# Changing a nanobody against a Desulfobacterales nuclease

The target is a nuclease from Desulfobacterales, possibly just one domain of it. The site combines helices near both ends of the chain with neighbouring loops. The binder is a 120-residue nanobody.

Target sequence: MTMRIRNDTPPEAWEQERVFDWIRGNEDQYPKLQLAYSTLNGVKLSPGLSVKMKRQGNKRGVPDIVLPARSGSGEYSGLYLELKRIKGGKVSKEQKEYISRLREENYCAEVVKGHKEAIARIKRYLAA

Starting binder: EVQLVESGGGLVQPGGSLRLSCTTSTSLSSIYAVGWYRQAPGKQRELVASIKRDGDTYYADSMKGRFTISRDNARNTVFLEMNNLTTEDTAVYYCNAFAYVRGRGGQFYWGQGTQVTVSS

Computed backbone of the complex, before any changes:
Amino acid sequence: MTMRIRNDTPPEAWEQERVFDWIRGNEDQYPKLQLAYSTLNGVKLSPGLSVKMKRQGNKRGVPDIVLPARSGSGEYSGLYLELKRIKGGKVSKEQKEYISRLREENYCAEVVKGHKEAIARIKRYLAA
Amino acid sequence: EVQLVESGGGLVQPGGSLRLSCTTSTSLSSIYAVGWYRQAPGKQRELVASIKRDGDTYYADSMKGRFTISRDNARNTVFLEMNNLTTEDTAVYYCNAFAYVRGRGGQFYWGQGTQVTVSS
Repeated sequence: MTMRIRNDTPPEAWEQERVFDWIRGNEDQYPKLQLAYSTLNGVKLSPGLSVKMKRQGNKRGVPDIVLPARSGSGEYSGLYLELKRIKGGKVSKEQKEYISRLREENYCAEVVKGHKEAIARIKRYLAA
Repeated sequence: EVQLVESGGGLVQPGGSLRLSCTTSTSLSSIYAVGWYRQAPGKQRELVASIKRDGDTYYADSMKGRFTISRDNARNTVFLEMNNLTTEDTAVYYCNAFAYVRGRGGQFYWGQGTQVTVSS
């Protein structure tokens, strides 16, 4: 199996794969993980495709990982994670604004650095 | 283009040990991360362990304590030491790498796999 990705794939893609490896490996123990998905936010698109996807609702600044399930306590109805590489990752203005808006709607939304931090945060969300 | 060659698979009795090798066609020091996955018949491919260029390791929860991932830059090889094997460890084991390639950026690569069979 050979995976071909455009020439500017960032290290966050590798980190994100580790998160979803963990998610898939733990769905039996935590059935809510079956609802988790990723956005296309980190995928570089040609200009024509970019316009098409925007017209179809793709948005800049949306977090990479979405878990649309209630927290362990039931207080929150979703967790949104912006996944950054451990070194050198930057959070854009659009990302910060989107996270702020999610929190105003009473979702958990956070920036996490690397897959270990992301997994730990998901575990806390499901337990709390 | 990075090529990955797995070796070291085979038949082993329960309780036994094996060491898998993944040899890379390019300098291992230029590869961001290498991981081992496995796929048993009828099951989804699952992560076993991974190791980054800086030596940082990650293990799937079910593998902790039995499996050890390591790297040898001089041989361009990543190893998976598997101990106390059970029949549940029977699978094809795949090496996966994420590497930066000039002119192409970060790319994912897979090896062809090596069969591990644990049977009495």

All structures and effects of changes come from computer prediction rather than measurement. Numbering runs sequentially along each chain, without an antibody scheme, and residues belong to the binder unless marked as the target's.

## F98->L and Y100->R

In CDR3, F98 rests against target P11 and W14, and Y100 against target P11. In predicted binding, is this mutant an improvement or a regression over the starting design?

Result: A large regression, with no reliable placement on the target. Losing two aromatic rings probably removes useful packing, though neither change is tested alone.

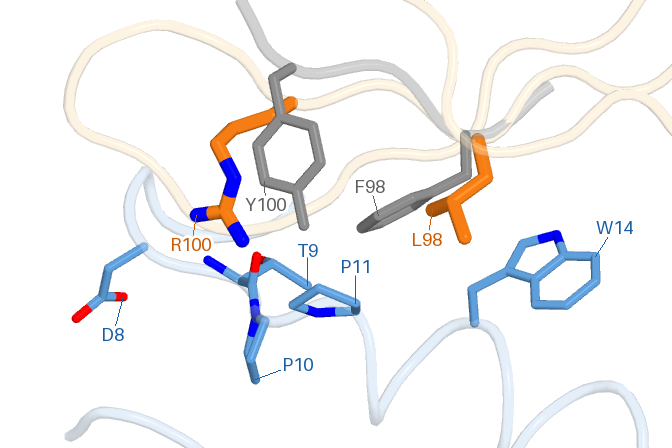
F98->L and Y100->R near target P11 and W14, with old side chains gray, new ones orange and target residues blue. Only one of the repeated predictions is pictured each time, with dashes for its possible hydrogen bonds; the text follows the consensus of the predictions, so the two can differ.

## G105->R and G106->I

In CDR3, G105 has no consistent contact, and G106 grazes target I5. Would you expect these changes to destabilise the complex?

Result: Yes, it is likely greatly destabilised, and no convincing arrangement emerges. The loop may need glycine's flexibility or small size.

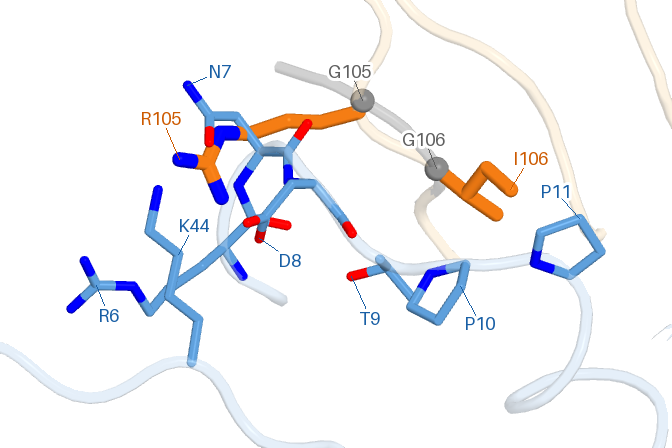
G105->R and G106->I beside target R6 through P11.

## Y32->N and R104->E

Y32 in CDR1 lies against target P11 and W14 and hydrogen-bonds to target E15. R104 in CDR3 has no regular partner. Are these changes expected to increase affinity?

Result: No; a large decrease is expected, and the binder's position becomes uncertain. Asparagine is probably too short to replace tyrosine's contacts, although the charge reversal could also matter.

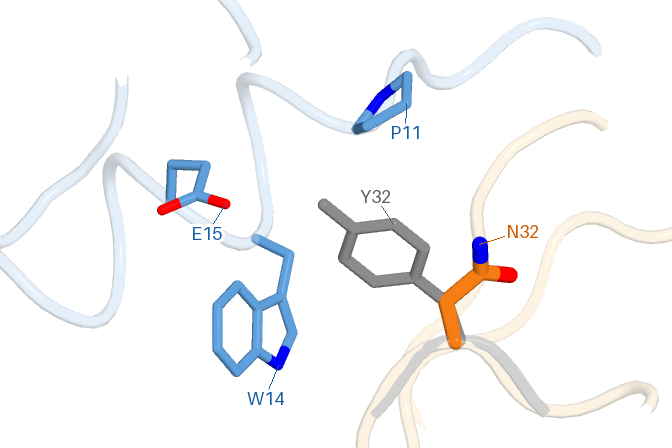
Y32->N near target P11, W14 and E15.

## K52->I and F98->Y

K52 in CDR2 touches target W14 and forms a salt bridge with target E15, while F98 meets target P11 and W14. Does predicted binding improve or regress?

Result: It regresses sharply, leaving no dependable structure. Isoleucine cannot form the salt bridge, and tyrosine's hydroxyl may fit poorly at position 98.

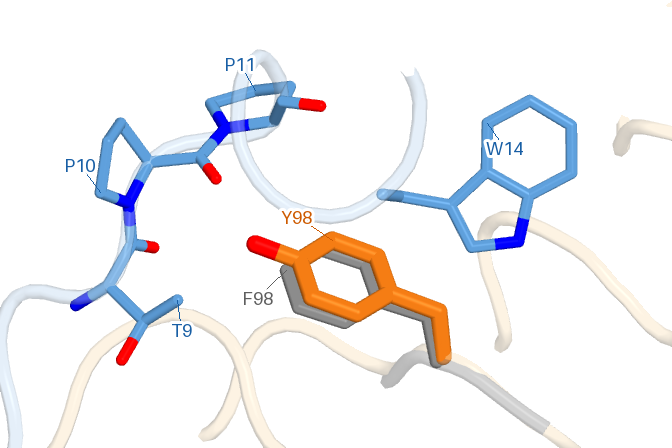
F98->Y near target T9, P10, P11 and W14.

## G35->A and S50->T

G35 in CDR1 makes no lasting contact, and S50 in CDR2 brushes target W14 and R18. Would you expect this pair to destabilise the complex?

Result: No, the complex is likely stabilised, and this mutant becomes the running best. Both new side chains meet target W14, and T50 also touches and hydrogen-bonds to target H115. The binder shifts: Y32 and K52 leave target W14, while Y32 settles against target E15 and R85 and hydrogen-bonds to the backbone of target I86. The benefit may come from the added methyl groups, the repositioning, or both.

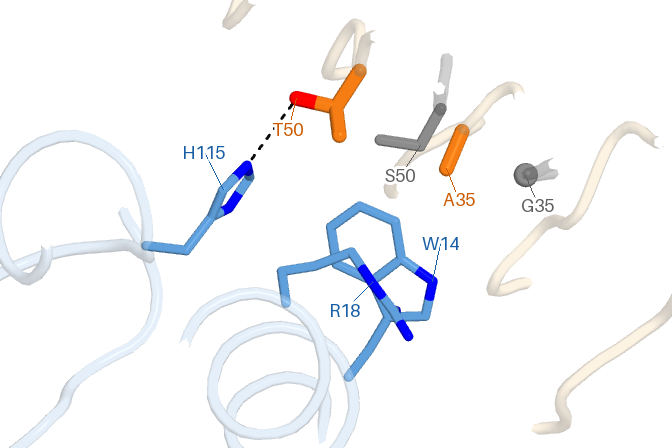
G35->A and S50->T near target W14, R18 and H115.

## Y32->W and Y58->D

Y32 now contacts target P11, E15, R85 and I86. Y58 in CDR2 lies along target H115, K116 and I119. Is affinity expected to rise?

Result: No; a steep fall is expected, without a credible docking. Tryptophan lacks tyrosine's hydroxyl, and aspartate offers little packing surface, so either could be responsible.

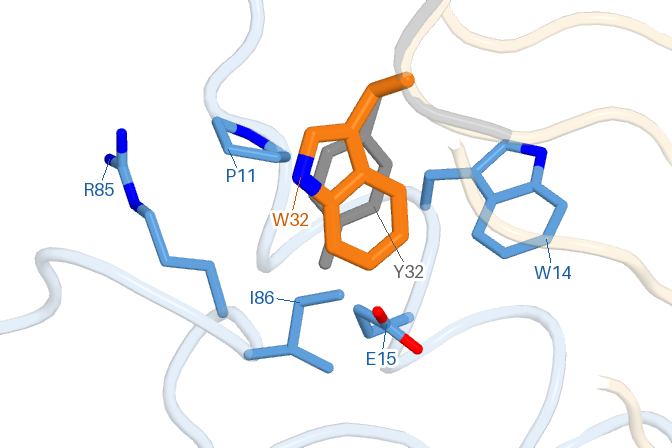
Y32->W among target P11, W14, E15, R85 and I86.

## F98->E and F108->V

F98 covers target T9, P10, P11 and W14. F108, also in CDR3, meets target T9, A13, W14 and E17. Is this a predicted improvement or regression in binding?

Result: A large regression, with no clear binding position. A charge amid nonpolar packing is probably costly, and valine covers less surface than phenylalanine.

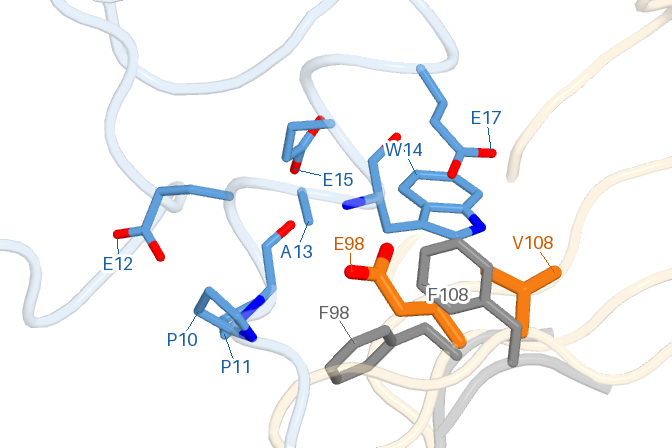
F98->E and F108->V near target P11, A13, W14 and E17.

## F98->V and Y100->L

F98 sits against target T9 through P11 and W14, whereas Y100 only skims target P11 and R85. Would you expect these changes to destabilise the complex?

Result: Yes, probably severely, and the modelled placement is unreliable. Both replacements are nonpolar, suggesting that hydrophobicity alone cannot substitute for ring size and shape.

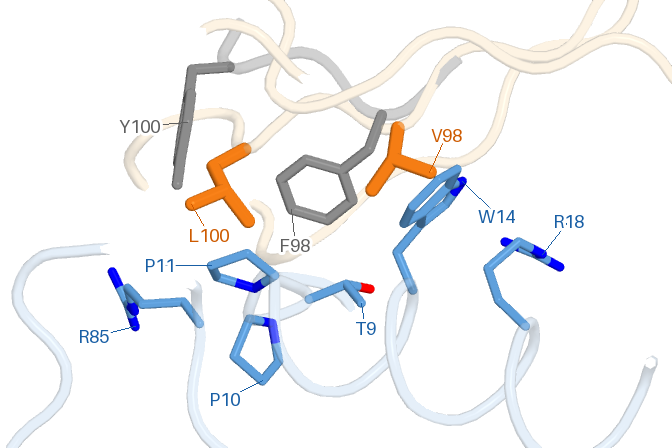
F98->V and Y100->L near target P11, W14 and R85.

## N96->R and F98->L

N96 in CDR3 hydrogen-bonds to target W14, which F98 also touches. Is this mutant expected to increase affinity?

Result: No; a large decrease is expected, with no trustworthy interface. Arginine may crowd the site or repel target R18, and the F98 ring is again missing.

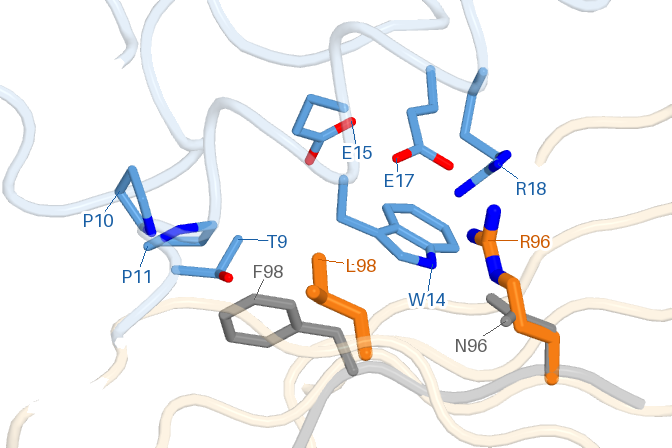
N96->R and F98->L near target P11, W14 and R18.

## A33->S and Y100->I

A33 in CDR1 rests on target W14, and Y100 lightly touches target P11 and R85. Does predicted binding improve or regress relative to the running best?

Result: It regresses greatly, and the docking is unresolved. These modest contacts do not readily explain so large a loss. Serine may crowd target W14, or Y100 may support the shape of CDR3.

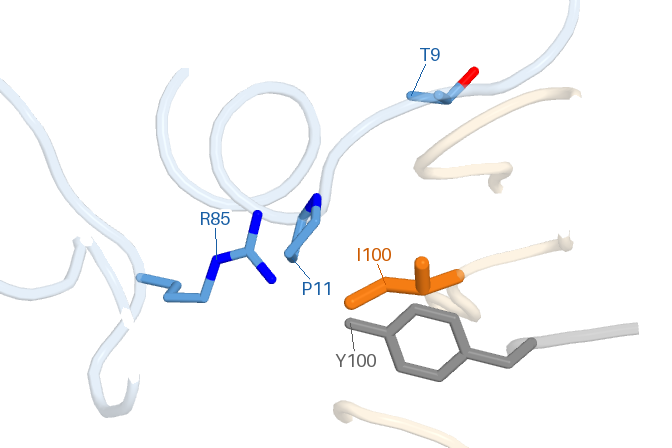
Y100->I near target T9, P11 and R85.

## A35->G and R104->Q

A35 contacts target W14, and R104 grazes target D8. Would you expect these changes to destabilise the complex?

Result: No, stability likely stays about the same, and neither change is carried forward. G35 loses the contact, while Q104 only brushes target N7 and D8. Y32 gives up its packing against target E15 and R85 and its bond to target I86. However, Y32 and K52 return to target W14, and framework D61 hydrogen-bonds to target W22. The gains and losses plausibly cancel.

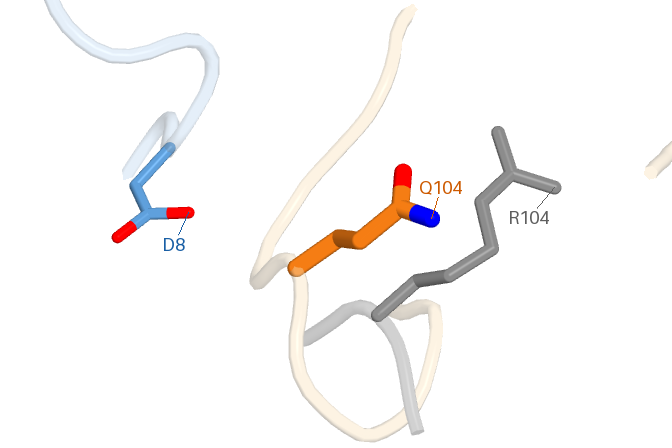
R104->Q beside target D8.

## Y58->R and G106->I

Y58 lies against target H115, K116 and I119. The G106 backbone hydrogen-bonds to target D8 and the backbone of target T9. Is higher affinity expected?

Result: No; much lower affinity is expected, with no settled placement. Arginine could repel target K116, while isoleucine could obstruct the close approach of the backbones.

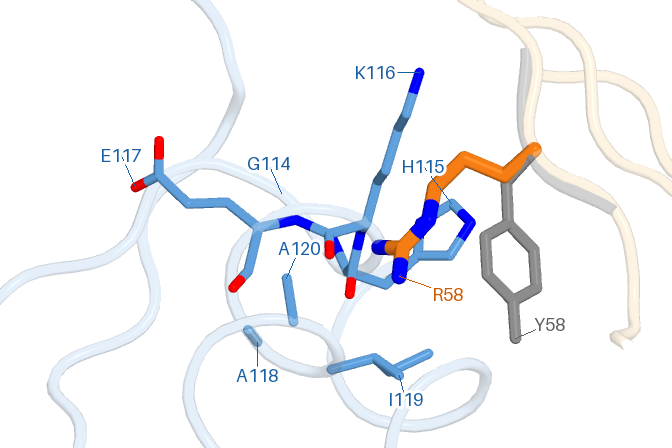
Y58->R near target H115, K116 and I119.

## A33->G and T50->S

A33 and T50 both touch target W14, and T50 also contacts and hydrogen-bonds to target H115. In predicted binding, is this an improvement or a regression?

Result: A large improvement, making this the running best. G33 scarcely touches target W14, and S50 keeps the bond to target H115. Y32 and K52 regain their packing against target W14, and K52 adds packing against target E15. Trimming the side chains may let their neighbours close in, although the two changes cannot be credited separately.

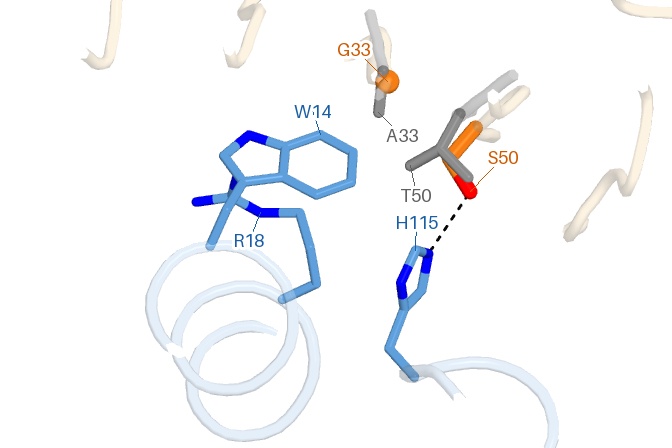
A33->G and T50->S near target W14, R18 and H115.

## K52->L and G106->V

K52 contacts target W14, E15 and I86, retaining its salt bridge. G106 pairs with target T9 through a backbone hydrogen bond. Would you expect these changes to destabilise the complex?

Result: Yes, it is likely far less stable, with no convincing fit. Leucine cannot pair with a negative charge, and branched valine may distort the CDR3 backbone.

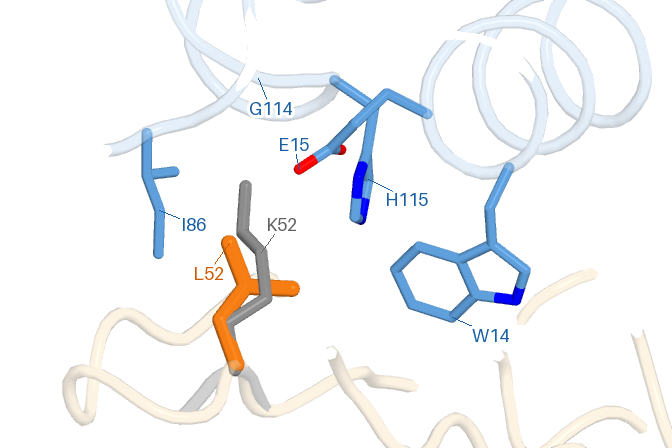
K52->L near target W14, E15 and I86.

## Y32->K and Y100->F

Y32 touches target P11, W14, E15, R85 and I86, hydrogen-bonding to target E15 and the target I86 backbone. Y100 just reaches target P11. Is affinity expected to increase?

Result: No; a large decrease is expected, and the interface is uncertain. Losing Y32 is the likelier cause, since lysine lacks its ring and hydroxyl, but Y100->F may contribute.

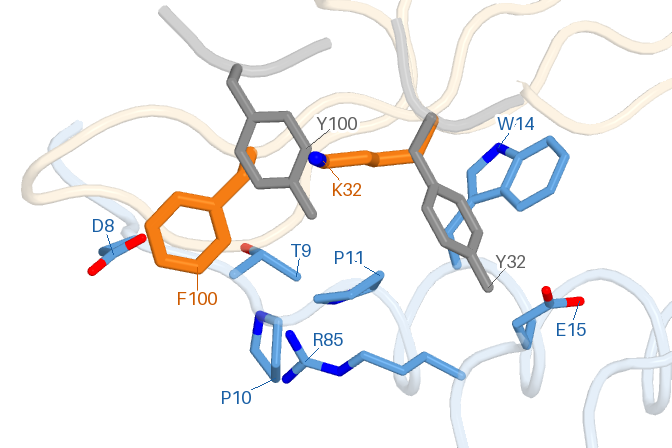
Y32->K and Y100->F near target P11, W14, E15 and R85.

## The overall best

The best design comes from the A33->G and T50->S mutant and is predicted to bind far better than the start. Because position 50 returns to serine, its net changes are A33->G and G35->A.

Final binder: EVQLVESGGGLVQPGGSLRLSCTTSTSLSSIYGVAWYRQAPGKQRELVASIKRDGDTYYADSMKGRFTISRDNARNTVFLEMNNLTTEDTAVYYCNAFAYVRGRGGQFYWGQGTQVTVSS

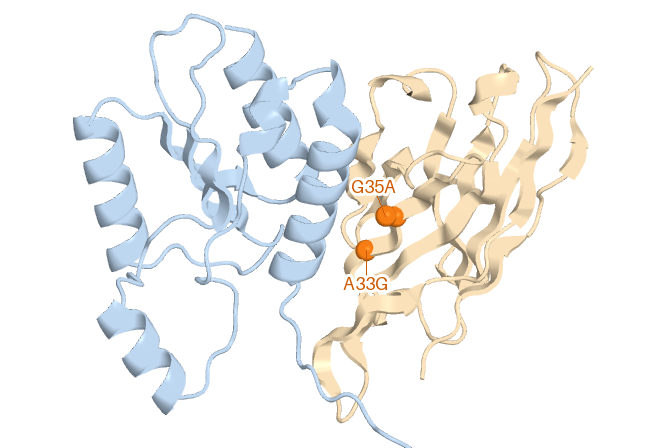
The final complex, with the target pale blue, the binder pale orange and side chains that differ from the start as orange spheres.

## What this target wants

The predictions favor a binder that surrounds target W14 with aromatic side chains and leaves them room to fit. Y32 supplies a ring and hydrogen bonds, while F98 and F108 extend the packing toward the preceding target loop. Small residues complete the fit, with G33, A35 and S50 the best combination tried.

Around this core, the favored design pairs K52 with target E15, D56 with target K116, and D61 with target K123. Y58 covers target H115, K116 and I119. Framework Y37 hydrogen-bonds to target R18 and D21, N96 to target W14 and R18, and the G106 backbone to target T9.

The predictions argue against replacing the interface aromatics, even lightly engaged Y100, removing the charge at 52, or adding bulk at 96 or 106. Each warning rests on paired changes, so the cost of any single change remains an inference.